Interviewer: The target is the ribosomal processing cysteine protease Prp from Entomoplasmatales: MILAKIFKTNNEIISFNISGHAESNKFGEDLVCAAVTGIINGALNALDLKFGNNLELIVKKNEIVINVKENNNLIQELLEFLMIQLETISIQYPKNFKIEGMI

The starting binder is this nanobody: QVQLVESGGGMVQPGGSLRLSCAASGFSLDNYFASWVRRAPGKGPEWVSTIALSGVLTSYADSVKGRFTISRDNAKNTLYLQMNSLKPEDTALYYCATGGSADEDDFEHWGQGTQVTVSS

The two are predicted to dock like this:
Amino acid sequence: MILAKIFKTNNEIISFNISGHAESNKFGEDLVCAAVTGIINGALNALDLKFGNNLELIVKKNEIVINVKENNNLIQELLEFLMIQLETISIQYPKNFKIEGMI
Amino acid sequence: QVQLVESGGGMVQPGGSLRLSCAASGFSLDNYFASWVRRAPGKGPEWVSTIALSGVLTSYADSVKGRFTISRDNAKNTLYLQMNSLKPEDTALYYCATGGSADEDDFEHWGQGTQVTVSS
């Protein structure tokens, strides 16, 4: 199962943490992993290109972290956009991909 | 400490409407997908509807699609279910829960339920 944790303060997104791995031993689970990975990788590339100095992007074997260092309104719109894209997958496949808010 | 409390149930005639509320306390409801689930007399749980954290994306069981509307007000820490065009088969105990799965075991928090009875 893939898990995305969205950290907020004062109703603003300050961090995304995406962790886990797809269990690819069942049909359809590889497709969910591919969809989530595609969204995340695209978002990482765009955020790095546009706002690399405002963000901390950490990529590990089983964990991706997006931290906001210097926030602005456009960053918040883009992070909300990312959240809604991920929610689109999670609402269809809740057993494969879960999203939670944190503090 | 952590609690979900449903309200707004009651007796209504077929074709009528009800609005259910689910108030969360001890935690922030906006951190979770939230769902309505119902249990008809003598039957197991039936998933009704789910709403995502953003409040934009929703999903409905085929049996209620077009008649029920799920919504959330994160400022009030409250989940809603607007039920229109009610039918006798909608008679059930309605629960709110945190989570987005149709599988009962995946819900982290459950309320006590509010009874909806649709009869003439």

With each chain numbered sequentially, not by an antibody scheme, how does the nanobody sit?

Designer: Its CDR2 loop lies against the target helix bearing Glu87, Thr88 and Ile91. In CDR1, Phe33 meets the same helix, while Asn31 makes a backbone hydrogen bond with Gly101 on a target strand. Acidic CDR3 residues pair with the target's Lys95 and Lys98. All structures and outcomes here are computed, not measured, and real binding may differ.

Interviewer: What happens with Leu53 to Ile plus Ser101 to Asp in the binder?

Designer: Leu53 rests on target Ile99 and hydrogen-bonds through its backbone to Glu87, while Ser101 grazes target Pro94 and Lys95. The pair is predicted to be damaging. No reliable placement emerges, so neither swap can be singled out. The start remains the parent, the design on which mutants are built.

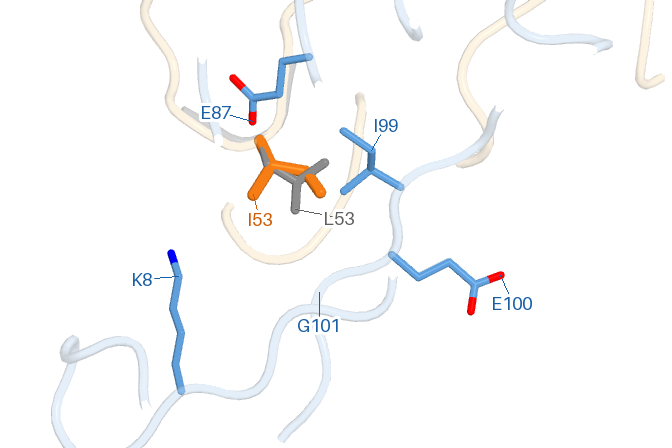
Binder Leu53 to Ile near target Glu87 and Ile99, with the old side chain gray, the new one orange and target residues blue. In every panel, a dashed line is a polar contact in that particular model; the discussion ignores those that don't recur across predictions.

Interviewer: And Ser54 to Tyr?

Designer: This CDR2 serine hydrogen-bonds to target Glu87 through both backbone and side chain. The swap is predicted to be damaging, and the binding pose becomes uncertain. Tyrosine keeps a hydroxyl, but probably holds it too far out to reach the same carboxylate.

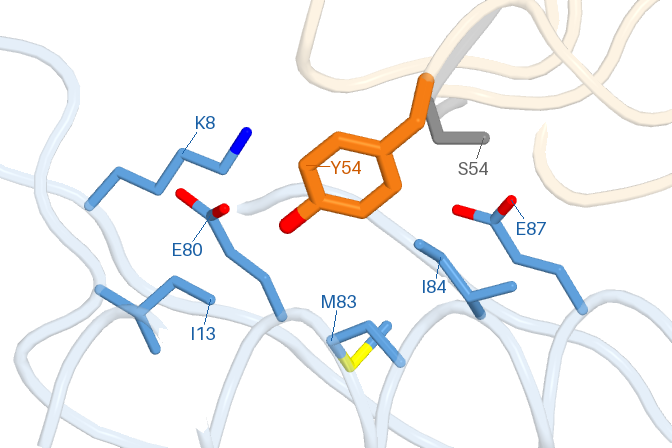
Binder Ser54 to Tyr near target Met83, Ile84 and Glu87.

Interviewer: How about Phe33 to Tyr with Asp106 to Gly?

Designer: Phe33 lies against target Glu87, Ser90 and Ile91, and Asp106 in CDR3 brushes target Lys95. Together the swaps are predicted to be damaging, with no dependable complex to inspect. Burying a hydroxyl could be costly, as could loosening CDR3 and removing a charge.

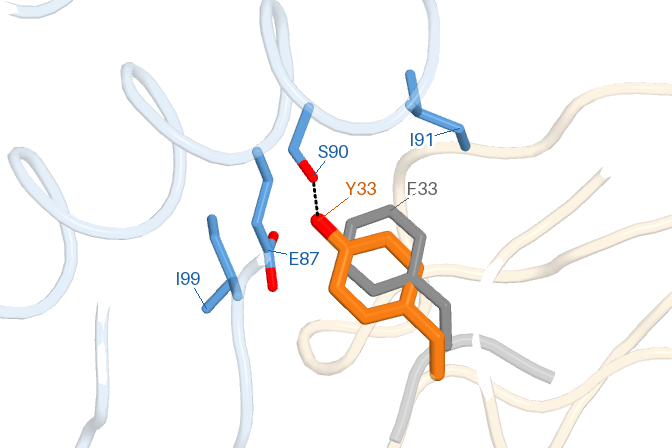
Binder Phe33 to Tyr near target Glu87, Ser90 and Ile91.

Interviewer: What about Leu53 to Met with Gly100 to Val?

Designer: Leu53 contacts target Glu87 and Ile99, while Gly100 in CDR3 only skims target Pro94. This mutant is predicted to be tolerated, about level with the parent, and is not kept. Met53 retains its contacts and adds target Gly101, Val100 meets target Glu100, and binder Asp30 gains a backbone hydrogen bond to target Lys8. Losses may offset this: binder Asn31 leaves target Met102, and Phe33 leaves target Glu87 and Ser90.

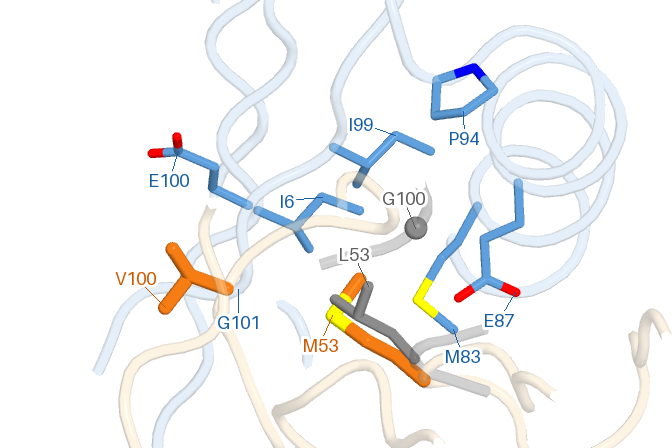
Binder Leu53 to Met and Gly100 to Val near target Glu87, Ile99, Glu100 and Gly101.

Interviewer: What does Leu57 to Trp do?

Designer: Leu57 in CDR2 leans on the target helix at Glu87 and Thr88. Tryptophan is predicted to be damaging. The nanobody has no convincing placement, perhaps because the large ring cannot fit against the helix.

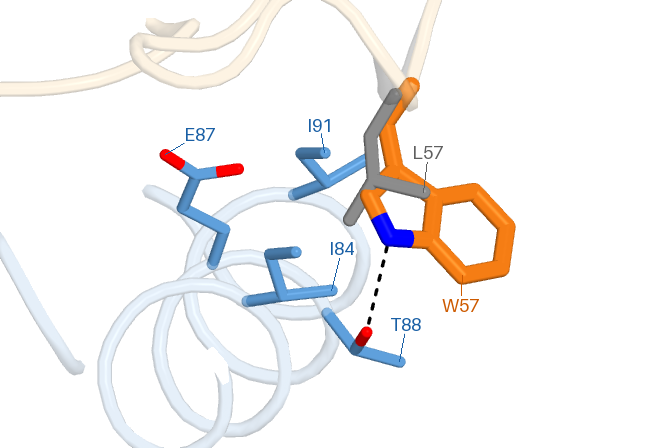
Binder Leu57 to Trp near target Glu87, Thr88 and Ile91.

Interviewer: And Leu53 to Met with Ser101 to Tyr?

Designer: The parent's Leu53 touches target Glu87 and Ile99, and its Ser101 just reaches target Pro94 and Lys95. The combination is predicted to be damaging and leaves the pose unresolved. Suspicion falls on tyrosine, since methionine is tolerated in another pairing.

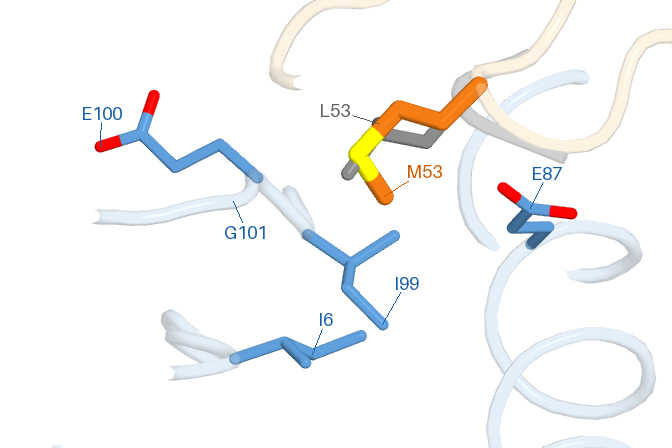
Binder Leu53 to Met near target Glu87, Ile99 and Gly101.

Interviewer: What about Ser101 to Tyr alone?

Designer: Replacing that serine at the edge of target Pro94 and Lys95 is predicted to be damaging by itself. Again no trustworthy pose results, so tyrosine could account for the previous mutant too. A light contact may not mean there is room for a ring.

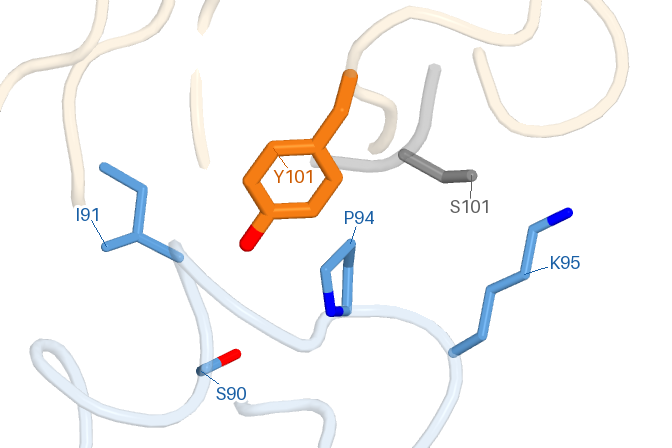
Binder Ser101 to Tyr near target Ile91, Pro94 and Lys95.

Interviewer: How does Asp30 to Glu fare?

Designer: Asp30 in CDR1 has no consistent contact with the target. The swap is predicted to be advantageous. Glu30 lies against target Ile103, although binder Asn31 loses touch with target Met102. The extra methylene probably supplies reach while preserving the charge. This mutant becomes the parent.

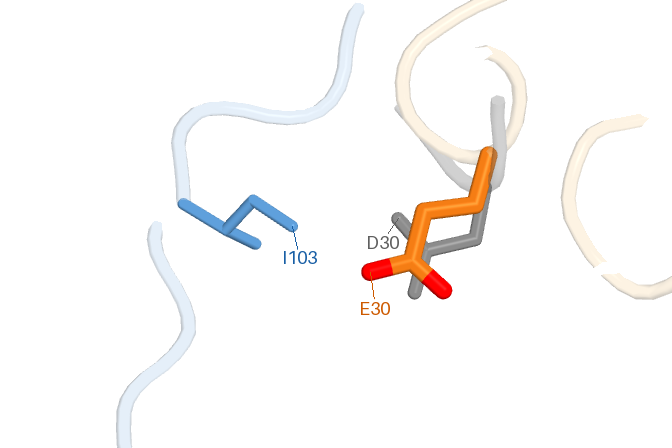
Binder Asp30 to Glu near target Ile103.

Interviewer: And Ser54 to Lys on that parent?

Designer: Ser54 holds target Glu87 by backbone and side-chain hydrogen bonds. Lysine is predicted to be severely damaging, with no credible pose, despite offering an opposite charge. Taken with tyrosine, this suggests the site needs a short hydrogen-bonding side chain.

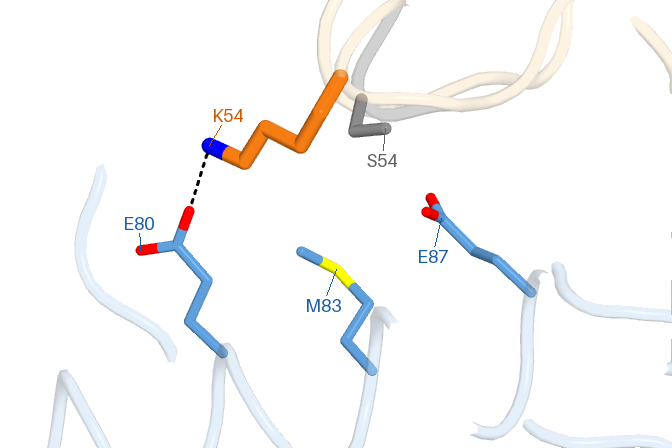
Binder Ser54 to Lys near target Glu80, Met83 and Glu87.

Interviewer: What about Gly100 to Asn?

Designer: The glycine makes only glancing contact with target Pro94. Asparagine is predicted to be highly advantageous and joins the parent. Asn100 lies along the target strand, touching Lys98, pairing backbone to backbone with Ile99 and hydrogen-bonding to Glu100.

Elsewhere, binder Leu57 gains target Ile91, Asp103 gains target Pro94, and Asp105 forms a salt bridge with target Lys95. Binder Phe33 gives up target Glu87 and Ser90, and Ser59 gives up target Ile91. Replacing a flexible glycine may help settle CDR3 against the strand, outweighing those losses.

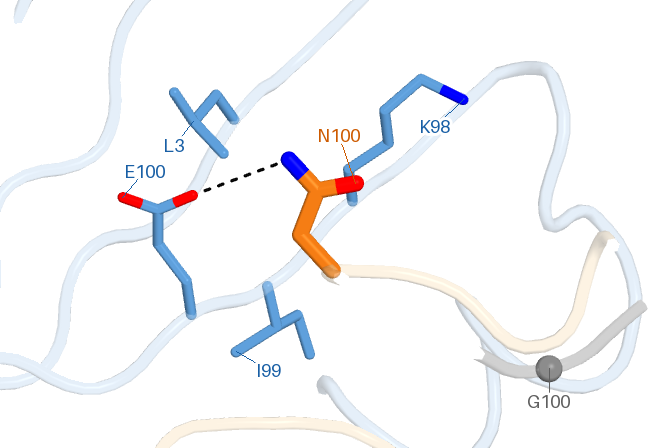
Binder Gly100 to Asn near target Lys98, Ile99 and Glu100, with the old binder laid onto the new pose.

Interviewer: What happens with Ala52 to Ser plus Asn100 to Val?

Designer: Ala52 in CDR2 touches target Glu87, and Asn100 spans target Lys98 to Glu100. The pair is predicted to be advantageous, and both swaps carry forward. Ser52 adds a hydrogen bond to Glu87. Val100 keeps the Lys98 contact and the backbone bond to Ile99, and now nestles against Glu100 without a hydrogen bond. Binder Asn31 also bonds to the backbone of target Met102, and Leu53 reaches target Met83.

The added hydroxyl and valine's preference for extended backbones could both help, but the credit cannot be divided. Valine's earlier appearance, alongside Met53, brings neither the Ile99 bond nor a net gain, so its surroundings probably matter.

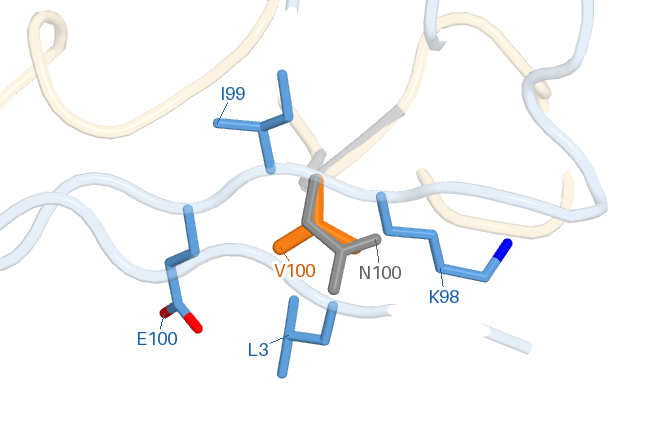
Binder Asn100 to Val near target Lys98, Ile99 and Glu100.

Interviewer: And Ser52 to Asn?

Designer: Ser52 both presses against target Glu87 and hydrogen-bonds to it. The swap is predicted to be strongly damaging. Asn52 keeps a hydrogen bond, but the nanobody shifts. Binder Glu30 loses target Ile103 and a salt bridge that it makes with target Lys8 in the parent, while Asn31 loses its backbone bond to target Gly101. New contacts, from binder Thr50 to target Ile91 and from binder Ser101 and Asp103 to target Lys98, do not compensate. The larger side chain seems to push CDR1 out of alignment.

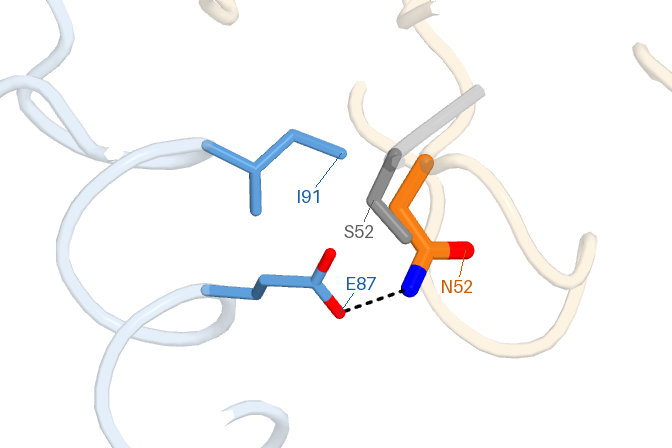
Binder Ser52 to Asn near target Glu87 and Ile91.

Interviewer: How about Asn31 to Leu?

Designer: Asn31 pairs its backbone with target Gly101, while its side chain hydrogen-bonds to the backbone of target Met102 and Ile103. Leucine is predicted to be very damaging. It touches those residues and keeps the Gly101 bond, but cannot make the amide's hydrogen bonds, which is the likely cost. Binder Glu30 also loses target Ile103, and Leu53 loses target Met83.

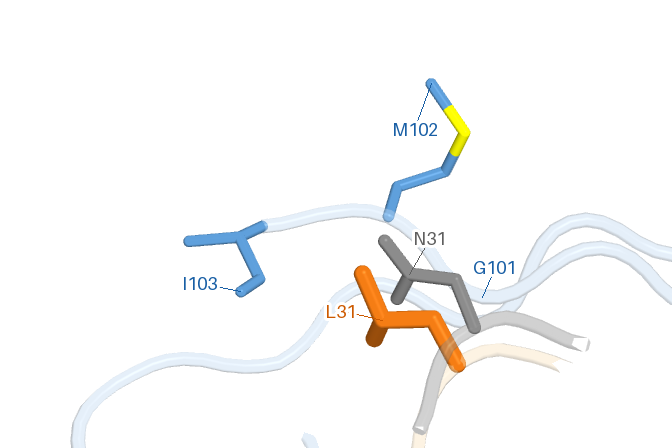
Binder Asn31 to Leu near target Gly101, Met102 and Ile103.

Interviewer: What does Phe33 to Leu do?

Designer: In this parent, the ring spans target Ile91 on the helix and Ile99 on the strand. The mutant is predicted to be severely damaging and cannot be placed reliably. Leucine is also hydrophobic, but probably lacks the breadth to bridge that gap.

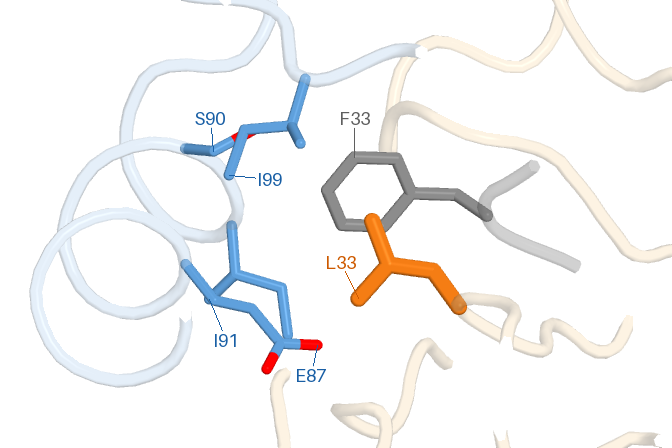
Binder Phe33 to Leu near target Ile91 and Ile99.

Interviewer: And Ser101 to Ala?

Designer: Ser101 now rests on target Pro94. Removing its hydroxyl is predicted to be highly damaging. Ala101 has no lasting target contact, and the pose moves, separating binder Glu30, Phe33 and Leu53 from target Lys8, Ile99 and Met83, respectively. The serine's modest contact does not explain so large an effect, though it may help shape CDR3.

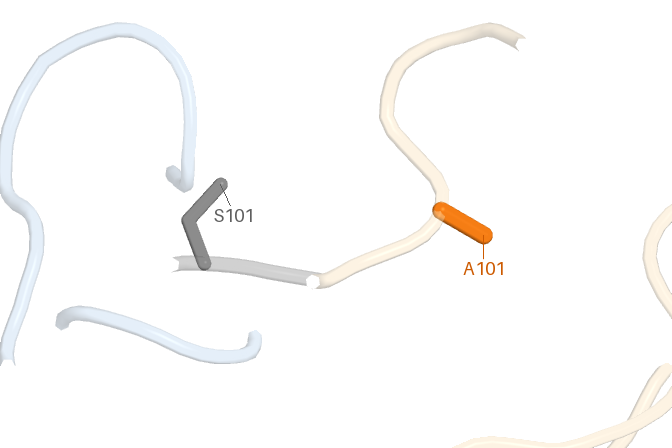
Binder Ser101 to Ala, with the old binder laid onto the new pose and no target residue close enough to draw.

Interviewer: What about Ala102 to Ser?

Designer: Ala102 in CDR3 sits at the fringe of target Ile91 and Pro94. Serine is predicted to be tolerated, making essentially no difference. It grazes the same residues, apparently with no target partner for its hydroxyl, and the parent keeps alanine.

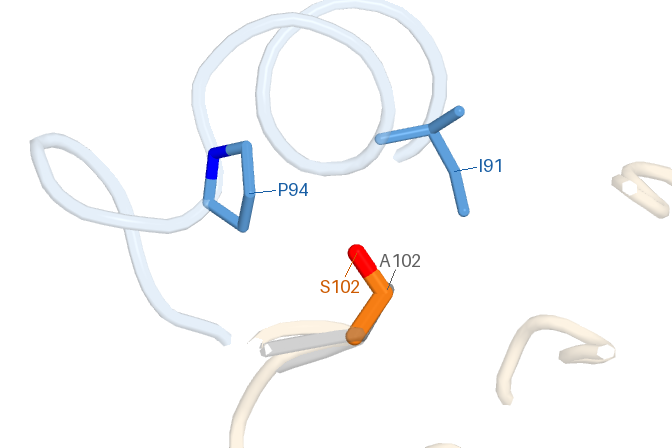
Binder Ala102 to Ser near target Ile91 and Pro94.

Interviewer: Which design comes out best overall?

Designer: The one carrying Asp30 to Glu, Ala52 to Ser and Gly100 to Val. It is predicted to be far better than the start, with a confidently modelled interface. Its sequence is: QVQLVESGGGMVQPGGSLRLSCAASGFSLENYFASWVRRAPGKGPEWVSTISLSGVLTSYADSVKGRFTISRDNAKNTLYLQMNSLKPEDTALYYCATGVSADEDDFEHWGQGTQVTVSS

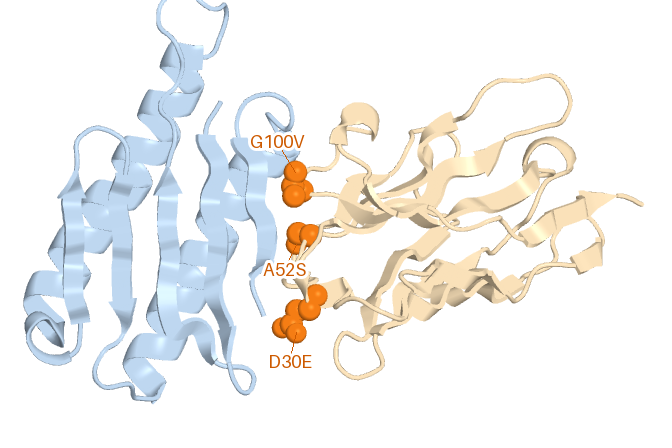
The whole final complex, with the target pale blue, the binder pale orange and the side chains that differ from the start as orange spheres.

Interviewer: So what does this target want from a binder?

Designer: At the target helix, the predictions favor small hydroxyl side chains at binder positions 52 and 54 to hydrogen-bond with Glu87. Around them they favor hydrophobic cover: binder Phe33 across target Ile91 and Ile99, Leu53 on target Met83 and Ile99, Val56 on target Ile84, and Leu57 on target Thr88 and Ile91.

Along the target strand, they favor backbone pairing, from binder Val100 to Ile99 and from binder Asn31 to Gly101, with that asparagine's amide holding the target's tail. Asparagine also serves at binder position 100. Acidic residues complete the interface, with binder Glu30 facing target Lys8, Asp103 and Asp105 facing target Lys95, and Asp106 facing target Lys98.

The predictions also favor keeping serine at binder position 101, and avoiding bulkier side chains at 52, 54 and 57, glycine at 100, and leucine in place of the amide at 31 or the ring at 33.